# Nanobody variants against small ribosomal subunit protein bS16

The target is small ribosomal subunit protein bS16: MVTIRLARHGAKKRPFYQVVVADSRNARNGRFIERVGFFNPIASEKEEGTRLDLDRIAHWVGQGATISDRVAALIKEVNKAA

The starting nanobody, numbered sequentially along its chain, is: QVQLVESGGGMVQPGGSLRLSCAASGFTISDYVMSWVRRAPGKGPEWVSTIYSGRGPTYYADSVKGRFTISRDNAKNTLYLQMNSLKPEDTALYYCAREEEDSDEYDDPDYWGQGTQVTVSS

Predicted complex (target, then binder):
Amino acid sequence: MVTIRLARHGAKKRPFYQVVVADSRNARNGRFIERVGFFNPIASEKEEGTRLDLDRIAHWVGQGATISDRVAALIKEVNKAA
Amino acid sequence: QVQLVESGGGMVQPGGSLRLSCAASGFTISDYVMSWVRRAPGKGPEWVSTIYSGRGPTYYADSVKGRFTISRDNAKNTLYLQMNSLKPEDTALYYCAREEEDSDEYDDPDYWGQGTQVTVSS
């Protein structure tokens, strides 16, 4: 099954996430099909905190990919700010 | 030793309020991404809310947005979930969870508490 999820990077106290398309059958070892955005929860007001490639996300959802709950929340926040 | 202990659950009528607590030991709660997750009878885990480390931005599942508030008290090393306007659909076992550095989602946190039961019924 293909899913769109957060992949945590950064450090223990400095979380940073890539938004990735991945096959959920694989272990969570950092392998993924495509990066479709990022989320920096500790970005300053001057920094871009969230970027989502909504066209690519829609493409994968159209191919049957699921969206994790946390990514769904980010999509809603980005659409609200638009 | 890392430990998470949830408390504050109980029985409440629809429209009522409860505040859940999650006491953390063995680590500093403000250094980690912390979440509340619930499991209703016969269902898999459902993400409820996350508070991120540092400044602590908060995010909520659509089903609880506007009714629930996640917070933490760094002096007490405790995570909270304030639940208002409770509905029968909120009936579940509620867990707090600590996200590890290589974690992908809430469904694979390295540390869970024992859970605290919330029952909303008339």
């Amino acid at each position: 099954m293909v899913t769109i999820r957060l992949a945590r990077h950064g450090a223990k106290k400095r979380p940073f996430y890539q938004v990735v398309v991945a096959d959920s059958r694989n272990a969570r070892n950092g392998r993924f099909i495509e990066r479709v955005g990022f989320f920096n929860p500790i970005a300053s007001e001057k920094e871009e905190g969230t970027r989502l490639d909504l066209d690519r996300i829609a493409h994968w959802v159209g191919q049957g990919a699921t969206i994790s709950d946390r990514v769904a929340a980010l999509i809603k926040e980005v659409n609200k700010a638009a | 030793q890392v430990q998470l202990v949830e408390s504050g659950g109980g029985m409440v009528q629809p429209g009522g309020s409860l505040r859940l607590s999650c006491a953390a030991s063995g680590f500093t709660i403000s250094d980690y991404v912390m979440s509340w997750v619930r499991r209703a009878p016969g269902k898999g885990p459902e993400w409820v809310s996350t508070i991120y480390s540092g400044r602590g931005p908060t995010y909520y599942a659509d089903s609880v947005k506007g009714r629930f508030t996640i917070s933490r008290d760094n002096a007490k090393n405790t995570l909270y979930l304030q639940m208002n306007s409770l509905k029968p659909e909120d009936t579940a076992l509620y867990y707090c969870a600590r996200e590890e550095e290589d974690s992908d989602e809430y469904d694979d946190p390295d540390y869970w508490g024992q859970g605290t039961q919330v029952t909303v019924s008339s």

Nothing here was measured in an experiment; all structures and effects on binding are computational predictions.

## E105D+Y106P

The first design, E105D+Y106P in the binder's CDR3 loop, is computed to be favorable and becomes the incumbent, the design to beat. Glu105 hydrogen-bonds to target Ser68 and the backbone of target Leu6, while the shorter Asp105 rests against target Arg5. Tyr106 only grazes target Arg70, whereas Pro106 settles against target Leu6 and Tyr17.

Binder Trp47, Ser53 and Asp104 also gain hydrogen bonds. Proline's compact ring may both fit this surface and steady the loop, but this comparison cannot divide the credit between the replacements.

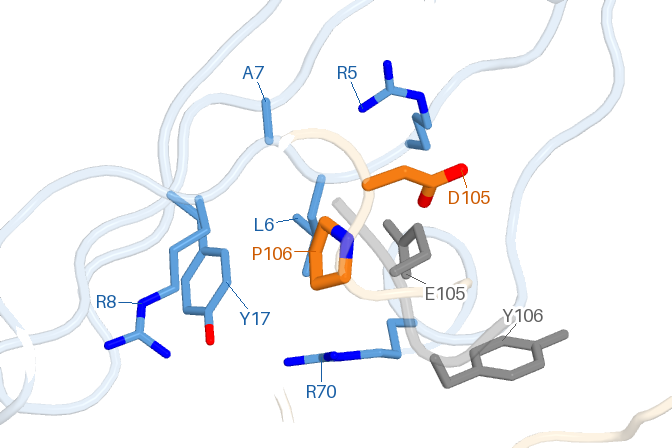
E105D+Y106P near target Arg5, Leu6, Tyr17 and Arg70, with the old binder laid onto the new pose, old side chains in gray, new ones in orange and target residues in blue. Throughout, dashed lines are the polar contacts of just the one model drawn; the description keeps to bonds found in a majority of the models.

## E99G

E99G, in CDR3, is computed to be strongly unfavorable. Glu99 forms salt bridges with target Arg8 and Arg70, and it lies against and hydrogen-bonds to target Tyr17. With glycine, the binder cannot be placed reliably on the target. The likely cause is the loss of a carboxylate that ties these residues together, perhaps compounded by a floppier loop.

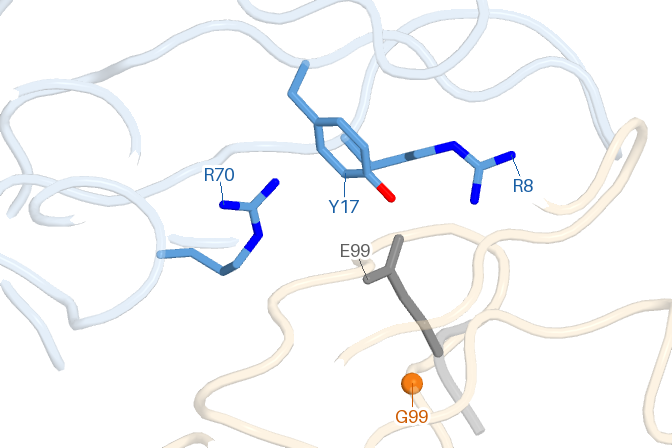
E99G, shown with target Arg8, Tyr17 and Arg70.

## E100N

One position along, E100N is computed to be favorable and joins the incumbent. Glutamate and asparagine alike make only glancing contact with target Arg8, so direct contacts do not explain the gain.

The changes lie elsewhere. Binder Tyr32 shifts from target Lys12 to Lys13, binder Pro57 meets target Pro41, and binder Tyr59 reaches target Ala73, while the recently gained hydrogen bonds of binder Trp47 and Ser53 disappear. A negative charge seems unnecessary here, even near an arginine.

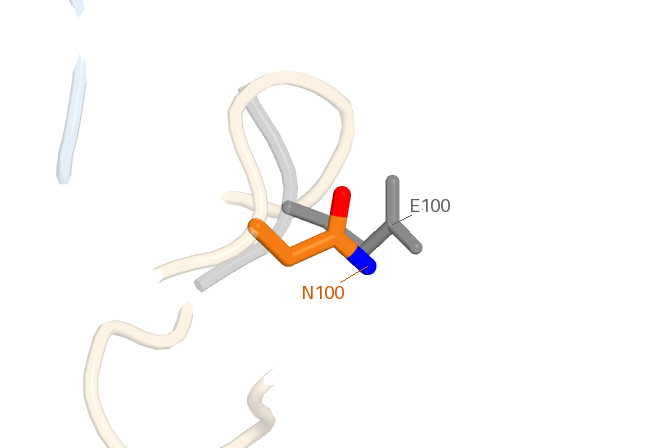
E100N, with no target residue close enough to be drawn.

## Y32E+P57L

Pairing CDR1 and CDR2 replacements in Y32E+P57L is computed to be favorable, and both are carried forward. Tyr32 leans on target Lys13, which Glu32 hardly reaches. Leu57 sits against target Pro41, as the proline does. Meanwhile binder Glu101 loses its contact and salt bridge with target Arg8, and binder Pro106 leaves target Tyr17.

These contacts offer no clear reason for the improvement. Glutamate may suit the nearby lysines at a distance, or leucine may cover the nonpolar surface better, but neither is tested alone.

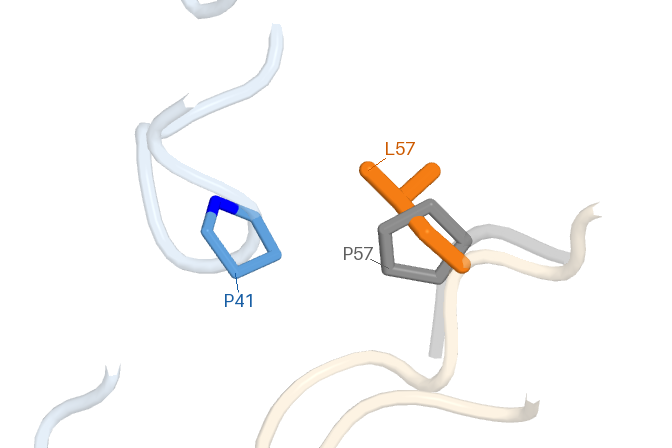
The P57L replacement beside target Pro41.

## N100E+P106Y

Restoring two starting CDR3 residues with N100E+P106Y is computed to be strongly unfavorable. Position 100 stays at the fringe of target Arg8. Pro106 touches target Leu6 and Arg70 and hydrogen-bonds to that arginine through its backbone, whereas Tyr106 merely brushes it.

The surrounding loop changes too. Binder Ser103 replaces Asp104 as backbone partner to target Arg8, binder Glu101 loses its hydrogen bond to target Lys13, and binder Asp107 loses its salt bridge to target Arg70. Together, the replacements appear to unsettle CDR3.

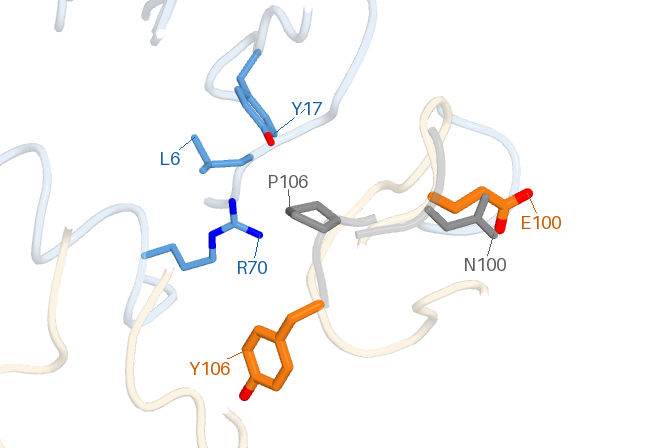
N100E+P106Y, shown with target Leu6, Tyr17 and Arg70.

## Y59N

In CDR2, Y59N is computed to be about neutral, so the incumbent stays. Tyr59 spreads across target Phe39 and the helix residues Ala73, Leu74 and Glu77. The smaller Asn59 only skims Phe39 and Leu74. Binder Leu57 now reaches target Phe39, which may compensate. A side chain with a broad footprint can thus be more replaceable than it looks.

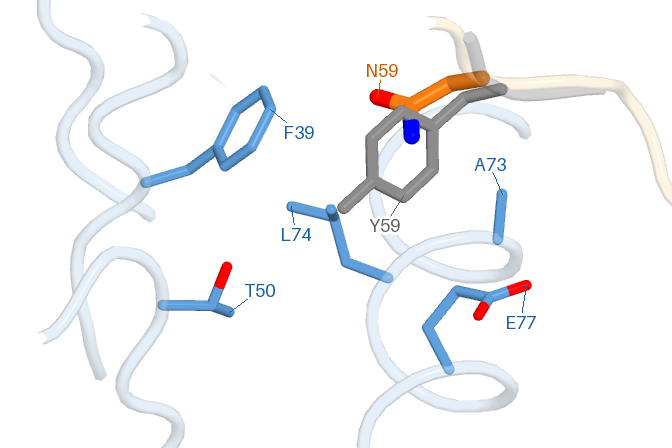
Y59N facing target Phe39, Ala73, Leu74 and Glu77.

## Y59A+D105E

The design Y59A+D105E is computed to be unfavorable. Ala59 keeps none of the tyrosine's steady contacts. In CDR3, the incumbent's Asp105 forms a salt bridge with target Arg28, while Glu105 only grazes target Arg5. Binder Pro106 and Asp107 also loosen their hold on target Arg70.

New contacts from binder Leu57 to target Phe39 and binder Pro106 to target Tyr17 do not make up the difference. Since asparagine is tolerated at 59, the CDR3 change is a plausible cause, though alanine may contribute.

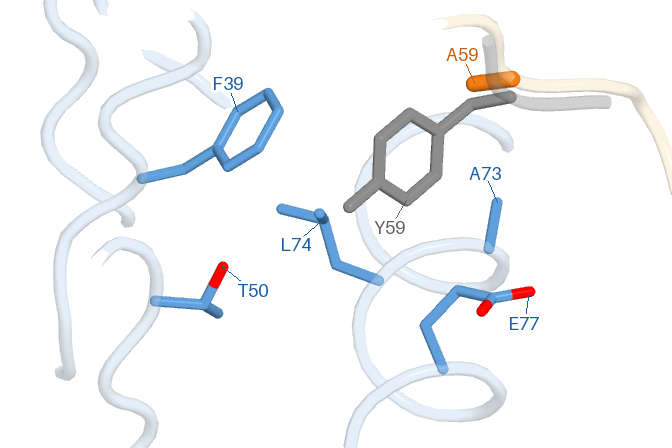
Y59A opposite target Phe39, Ala73, Leu74 and Glu77.

## E101Y+D105E

Within CDR3, E101Y+D105E is computed to be unfavorable. Glu101 lies along target Lys12 and hydrogen-bonds to the backbone of target Lys13; Tyr101 keeps only the Lys12 contact. Lengthening Asp105 to glutamate moves its salt bridge from target Arg28 to Arg5, and binder Asp107 loses its pairing with target Arg70.

Either replacement could be responsible. The pair does show how an acid can keep its charge yet change partners when its reach and surroundings change.

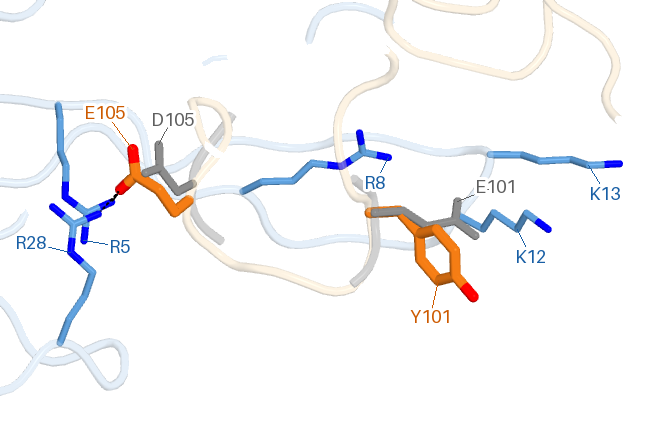
E101Y+D105E among target Arg5, Arg8, Lys12, Lys13 and Arg28.

## E101Y+D107M

Replacing two CDR3 acids through E101Y+D107M is computed to be unfavorable. Tyr101 again stays against target Lys12 without the hydrogen bond to target Lys13. Asp107 pairs with target Arg70, while the uncharged Met107 finds no lasting partner.

This basic surface probably rewards well-placed carboxylates more than added bulk. Tyr101 always comes with another replacement, however, so its own cost is uncertain.

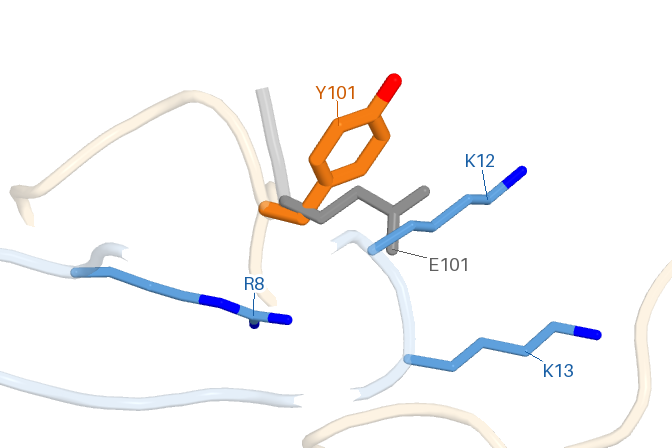
E101Y next to target Arg8, Lys12 and Lys13.

## S35Y+E99Y

S35Y+E99Y, which puts tyrosines into CDR1 and CDR3, is computed to be strongly unfavorable. In the incumbent, Ser35 sits just within reach of target Arg70, and Glu99 engages target Arg8, Tyr17 and Arg70. The new design yields no trustworthy bound structure, so its contacts cannot be read. Losing the Glu99 charge could be enough, as E99G suggests, and the large rings may also crowd the site.

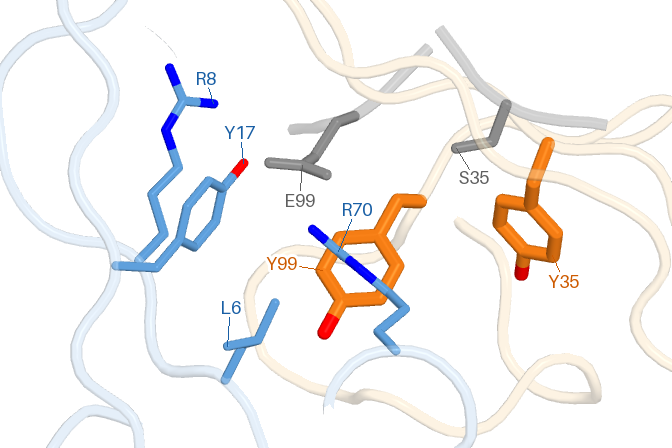
S35Y+E99Y, shown with target Leu6, Arg8, Tyr17 and Arg70.

## Y52I+S53D

The adjacent CDR2 replacements Y52I+S53D are computed to be strongly unfavorable. Tyr52 nestles among target Tyr17, Phe39 and Pro41. Ile52 keeps Pro41 and picks up target Pro15 but loses the aromatic partners. Ser53 lightly touches target Lys13, Pro15 and Ile42, whereas Asp53 holds no stable contact.

Despite some gains elsewhere, binder Val33 comes off target Pro15, and binder Arg55 loses its hydrogen bond to target Ala43. A branched side chain may be a poor substitute for a flat ring here, although the new charge could also be costly.

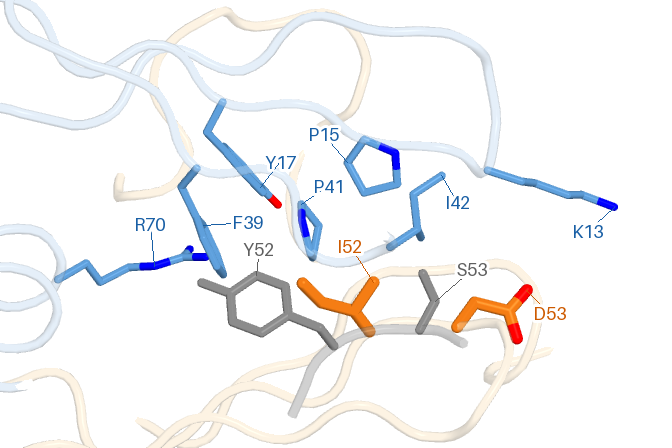
Y52I+S53D near target Lys13, Pro15, Tyr17, Phe39, Pro41 and Ile42.

## P106A

On its own, the CDR3 replacement P106A is computed to be unfavorable. Ala106 keeps the contact with target Leu6 and the backbone hydrogen bond to target Arg70, though it no longer rests against that arginine. It even adds a backbone hydrogen bond with Leu6 and a contact with target Tyr17.

Contacts alone therefore do not explain the decline. Proline restricts backbone motion, so it may hold the loop in a shape that costs less to bind.

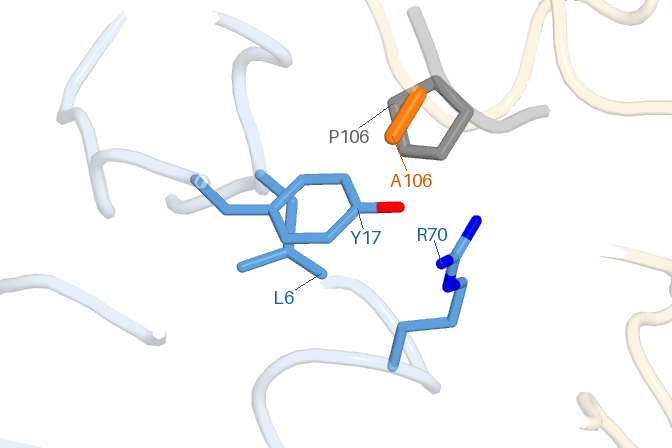
P106A beside target Leu6, Tyr17 and Arg70.

## Y59R

The computed effect of Y59R in CDR2 is roughly neutral, and the incumbent keeps its tyrosine. Arg59 still lies against target Phe39 and Glu77 but gives up Ala73 and Leu74. Binder Leu57 again reaches target Phe39, while binder Glu99 loses its salt bridge to target Arg70. Arginine's long hydrocarbon stem may stand in for part of the ring, at a position that seems to demand little.

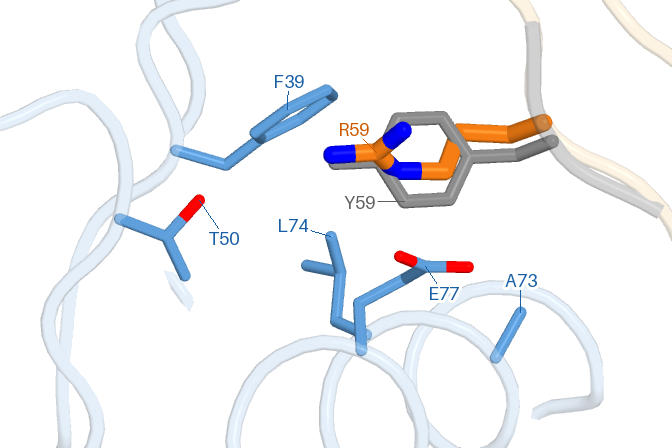
Y59R facing target Phe39, Ala73, Leu74 and Glu77.

## V33E

Adding a charge to CDR1 with V33E is computed to be about neutral, and it is not kept. Glu33 preserves valine's contact with target Pro15 and adds a salt bridge to target Arg8. Binder Leu57 and Pro106 gain contacts with target Phe39 and Tyr17, respectively.

The cost of stripping water from the carboxylate may cancel these gains, especially as binder Glu99 already pairs with the same arginine.

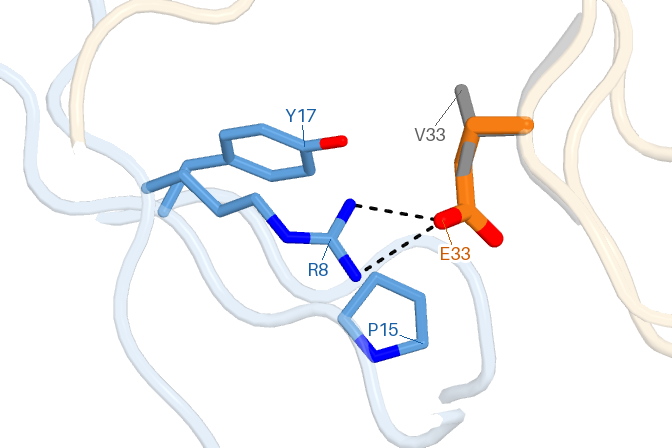
V33E near target Arg8, Pro15 and Tyr17.

## T50W+Y59I

In CDR2, T50W+Y59I is computed to be strongly unfavorable. Thr50 scarcely meets target Arg70, whereas Trp50 covers target Tyr17, Phe39 and Pro41. Ile59 retains target Phe39 and Leu74 but loses Ala73 and Glu77.

The tryptophan takes over the patch used by binder Tyr52, which shifts from target Tyr17 and Phe39 toward Pro15 and Ile42. Binder Asp31 also loses its salt bridge with target Lys13. Displacing a well-seated ring plausibly outweighs the new contacts, though neither replacement is isolated.

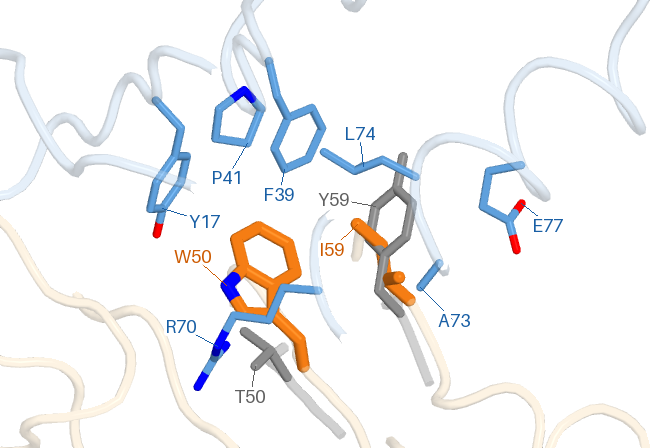
T50W+Y59I among target Tyr17, Phe39, Pro41, Arg70 and Leu74.

## L57P+P109Y

The combination L57P+P109Y is computed to be unfavorable. In CDR2, leucine's contact with target Pro41 fades to a light touch with proline. In CDR3, Pro109 has no steady partner, while Tyr109 hydrogen-bonds to target Arg70.

Binder Glu101 gains a salt bridge to target Arg8, but binder Tyr59, Glu99 and Pro106 lose close packing with target Ala73, Arg8 and Arg70, respectively. The added polar contacts apparently fail to repay a looser fit, and either replacement might be the cause.

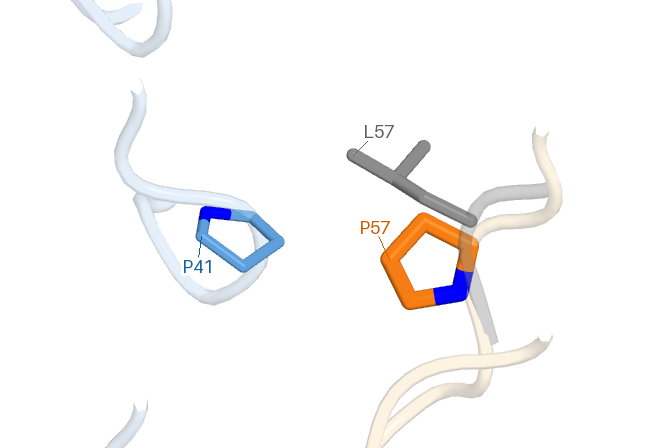
The L57P replacement beside target Pro41.

## V33D+S53D

Placing aspartates in CDR1 and CDR2 with V33D+S53D is computed to be strongly unfavorable. Asp33 forms a salt bridge with target Arg8 but, unlike valine or glutamate, does not cover target Pro15. Asp53 lies against target Lys13, which serine only brushes.

Binder Tyr52 shifts toward target Pro15 and off Phe39, binder Trp47 leaves target Ala73, and binder Arg55 loses its hydrogen bond to target Ala43. Short, charged side chains may suit this partly nonpolar area poorly. Both designs containing Asp53 fare badly, but neither isolates it.

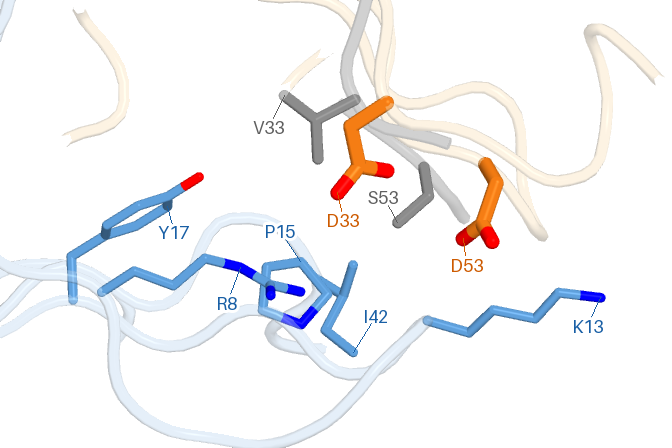
V33D+S53D near target Arg8, Lys13, Pro15, Tyr17 and Ile42.

## R55K

R55K in CDR2 is computed to be essentially neutral, leaving the incumbent in place. Arg55 hydrogen-bonds to the backbone of target Ala43 and forms a close salt bridge with target Glu45. Lys55 keeps only the backbone hydrogen bond. The salt bridge thus seems to add little, perhaps because water competes well for these charges.

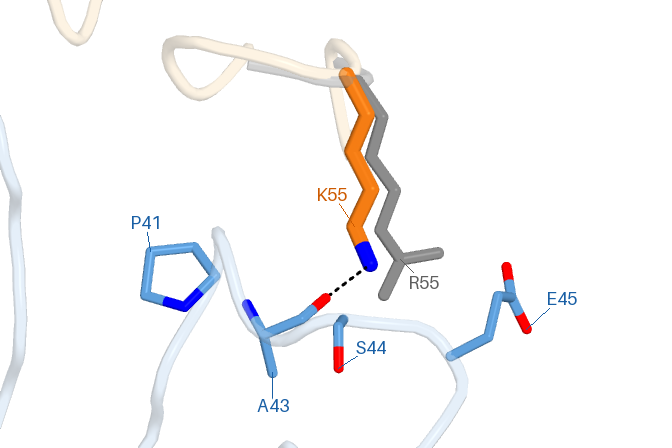
R55K alongside target Pro41, Ala43, Ser44 and Glu45.

## E99I

The CDR3 replacement E99I is computed to be strongly unfavorable. Isoleucine offers nonpolar bulk but cannot reproduce glutamate's salt bridges to target Arg8 and Arg70 or its hydrogen bond to target Tyr17, and no dependable binding arrangement emerges. With glycine giving the same result, the site appears to need the carboxylate rather than just something to fill the space.

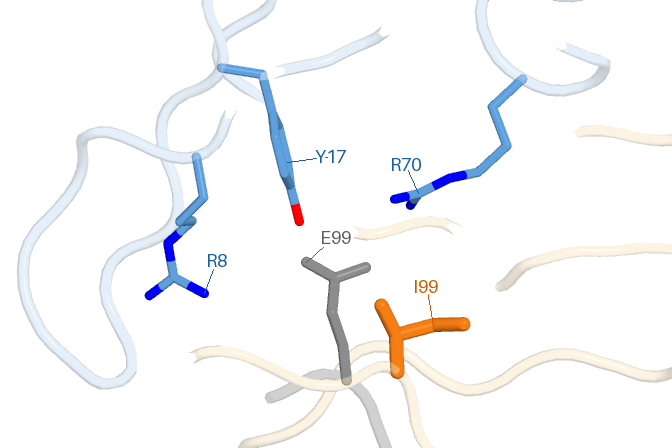
E99I, shown with target Arg8, Tyr17 and Arg70.

## Y32E+P57L+E100N+E105D+Y106P

The best design overall carries Y32E+P57L+E100N+E105D+Y106P. It is computed to be strongly favorable relative to the start, and its interface is predicted with confidence.

Its sequence is: QVQLVESGGGMVQPGGSLRLSCAASGFTISDEVMSWVRRAPGKGPEWVSTIYSGRGLTYYADSVKGRFTISRDNAKNTLYLQMNSLKPEDTALYYCARENEDSDDPDDPDYWGQGTQVTVSS

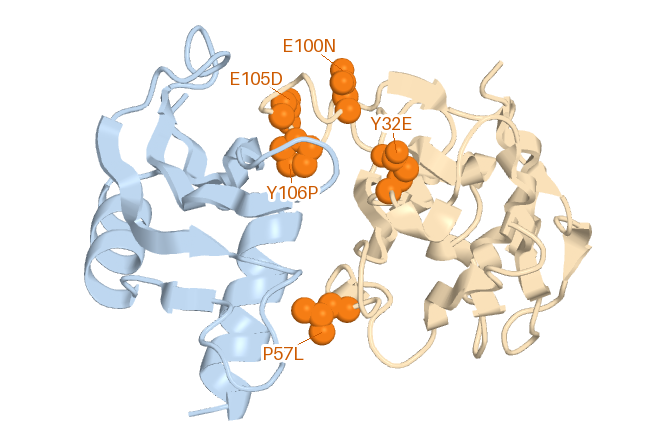
The whole final complex, with the target in pale blue, the binder in pale orange and side chains that differ from the start as orange spheres.

## What bS16 wants from a binder

The predictions favor an acidic CDR3 fitted closely to the target's basic surface. The clearest requirement is binder Glu99, which engages target Arg8, Tyr17 and Arg70. Around it, binder Asp104, Asp105 and Asp107 pair with target Arg5, Arg28 and Arg70, respectively, and binder Glu101 reaches the backbone of target Lys13. Proline is preferred at binder position 106, and neutral asparagine does better than glutamate at 100.

They also favor nonpolar cover for target Pro15, Tyr17, Phe39 and Pro41, supplied by binder Val33, Leu57 and the ring of Tyr52, though the evidence comes mostly from paired replacements. Binder Asp31 pairs with target Lys13, and framework residues Trp47, Asp62 and Lys65 meet the target helix, but none of these is varied. Binder position 59 tolerates asparagine or arginine, 55 tolerates lysine, and 33 tolerates glutamate.

On the binder, the predictions argue most firmly against removing Glu99, and also against replacing Pro106. More tentatively, they disfavor bulk at 50, losing the ring at 52, aspartate at 33 or 53, a longer acid at 105, and uncharged replacements at 101 and 107. Extra contacts alone do not reliably improve predicted binding, especially when they displace ones already in place.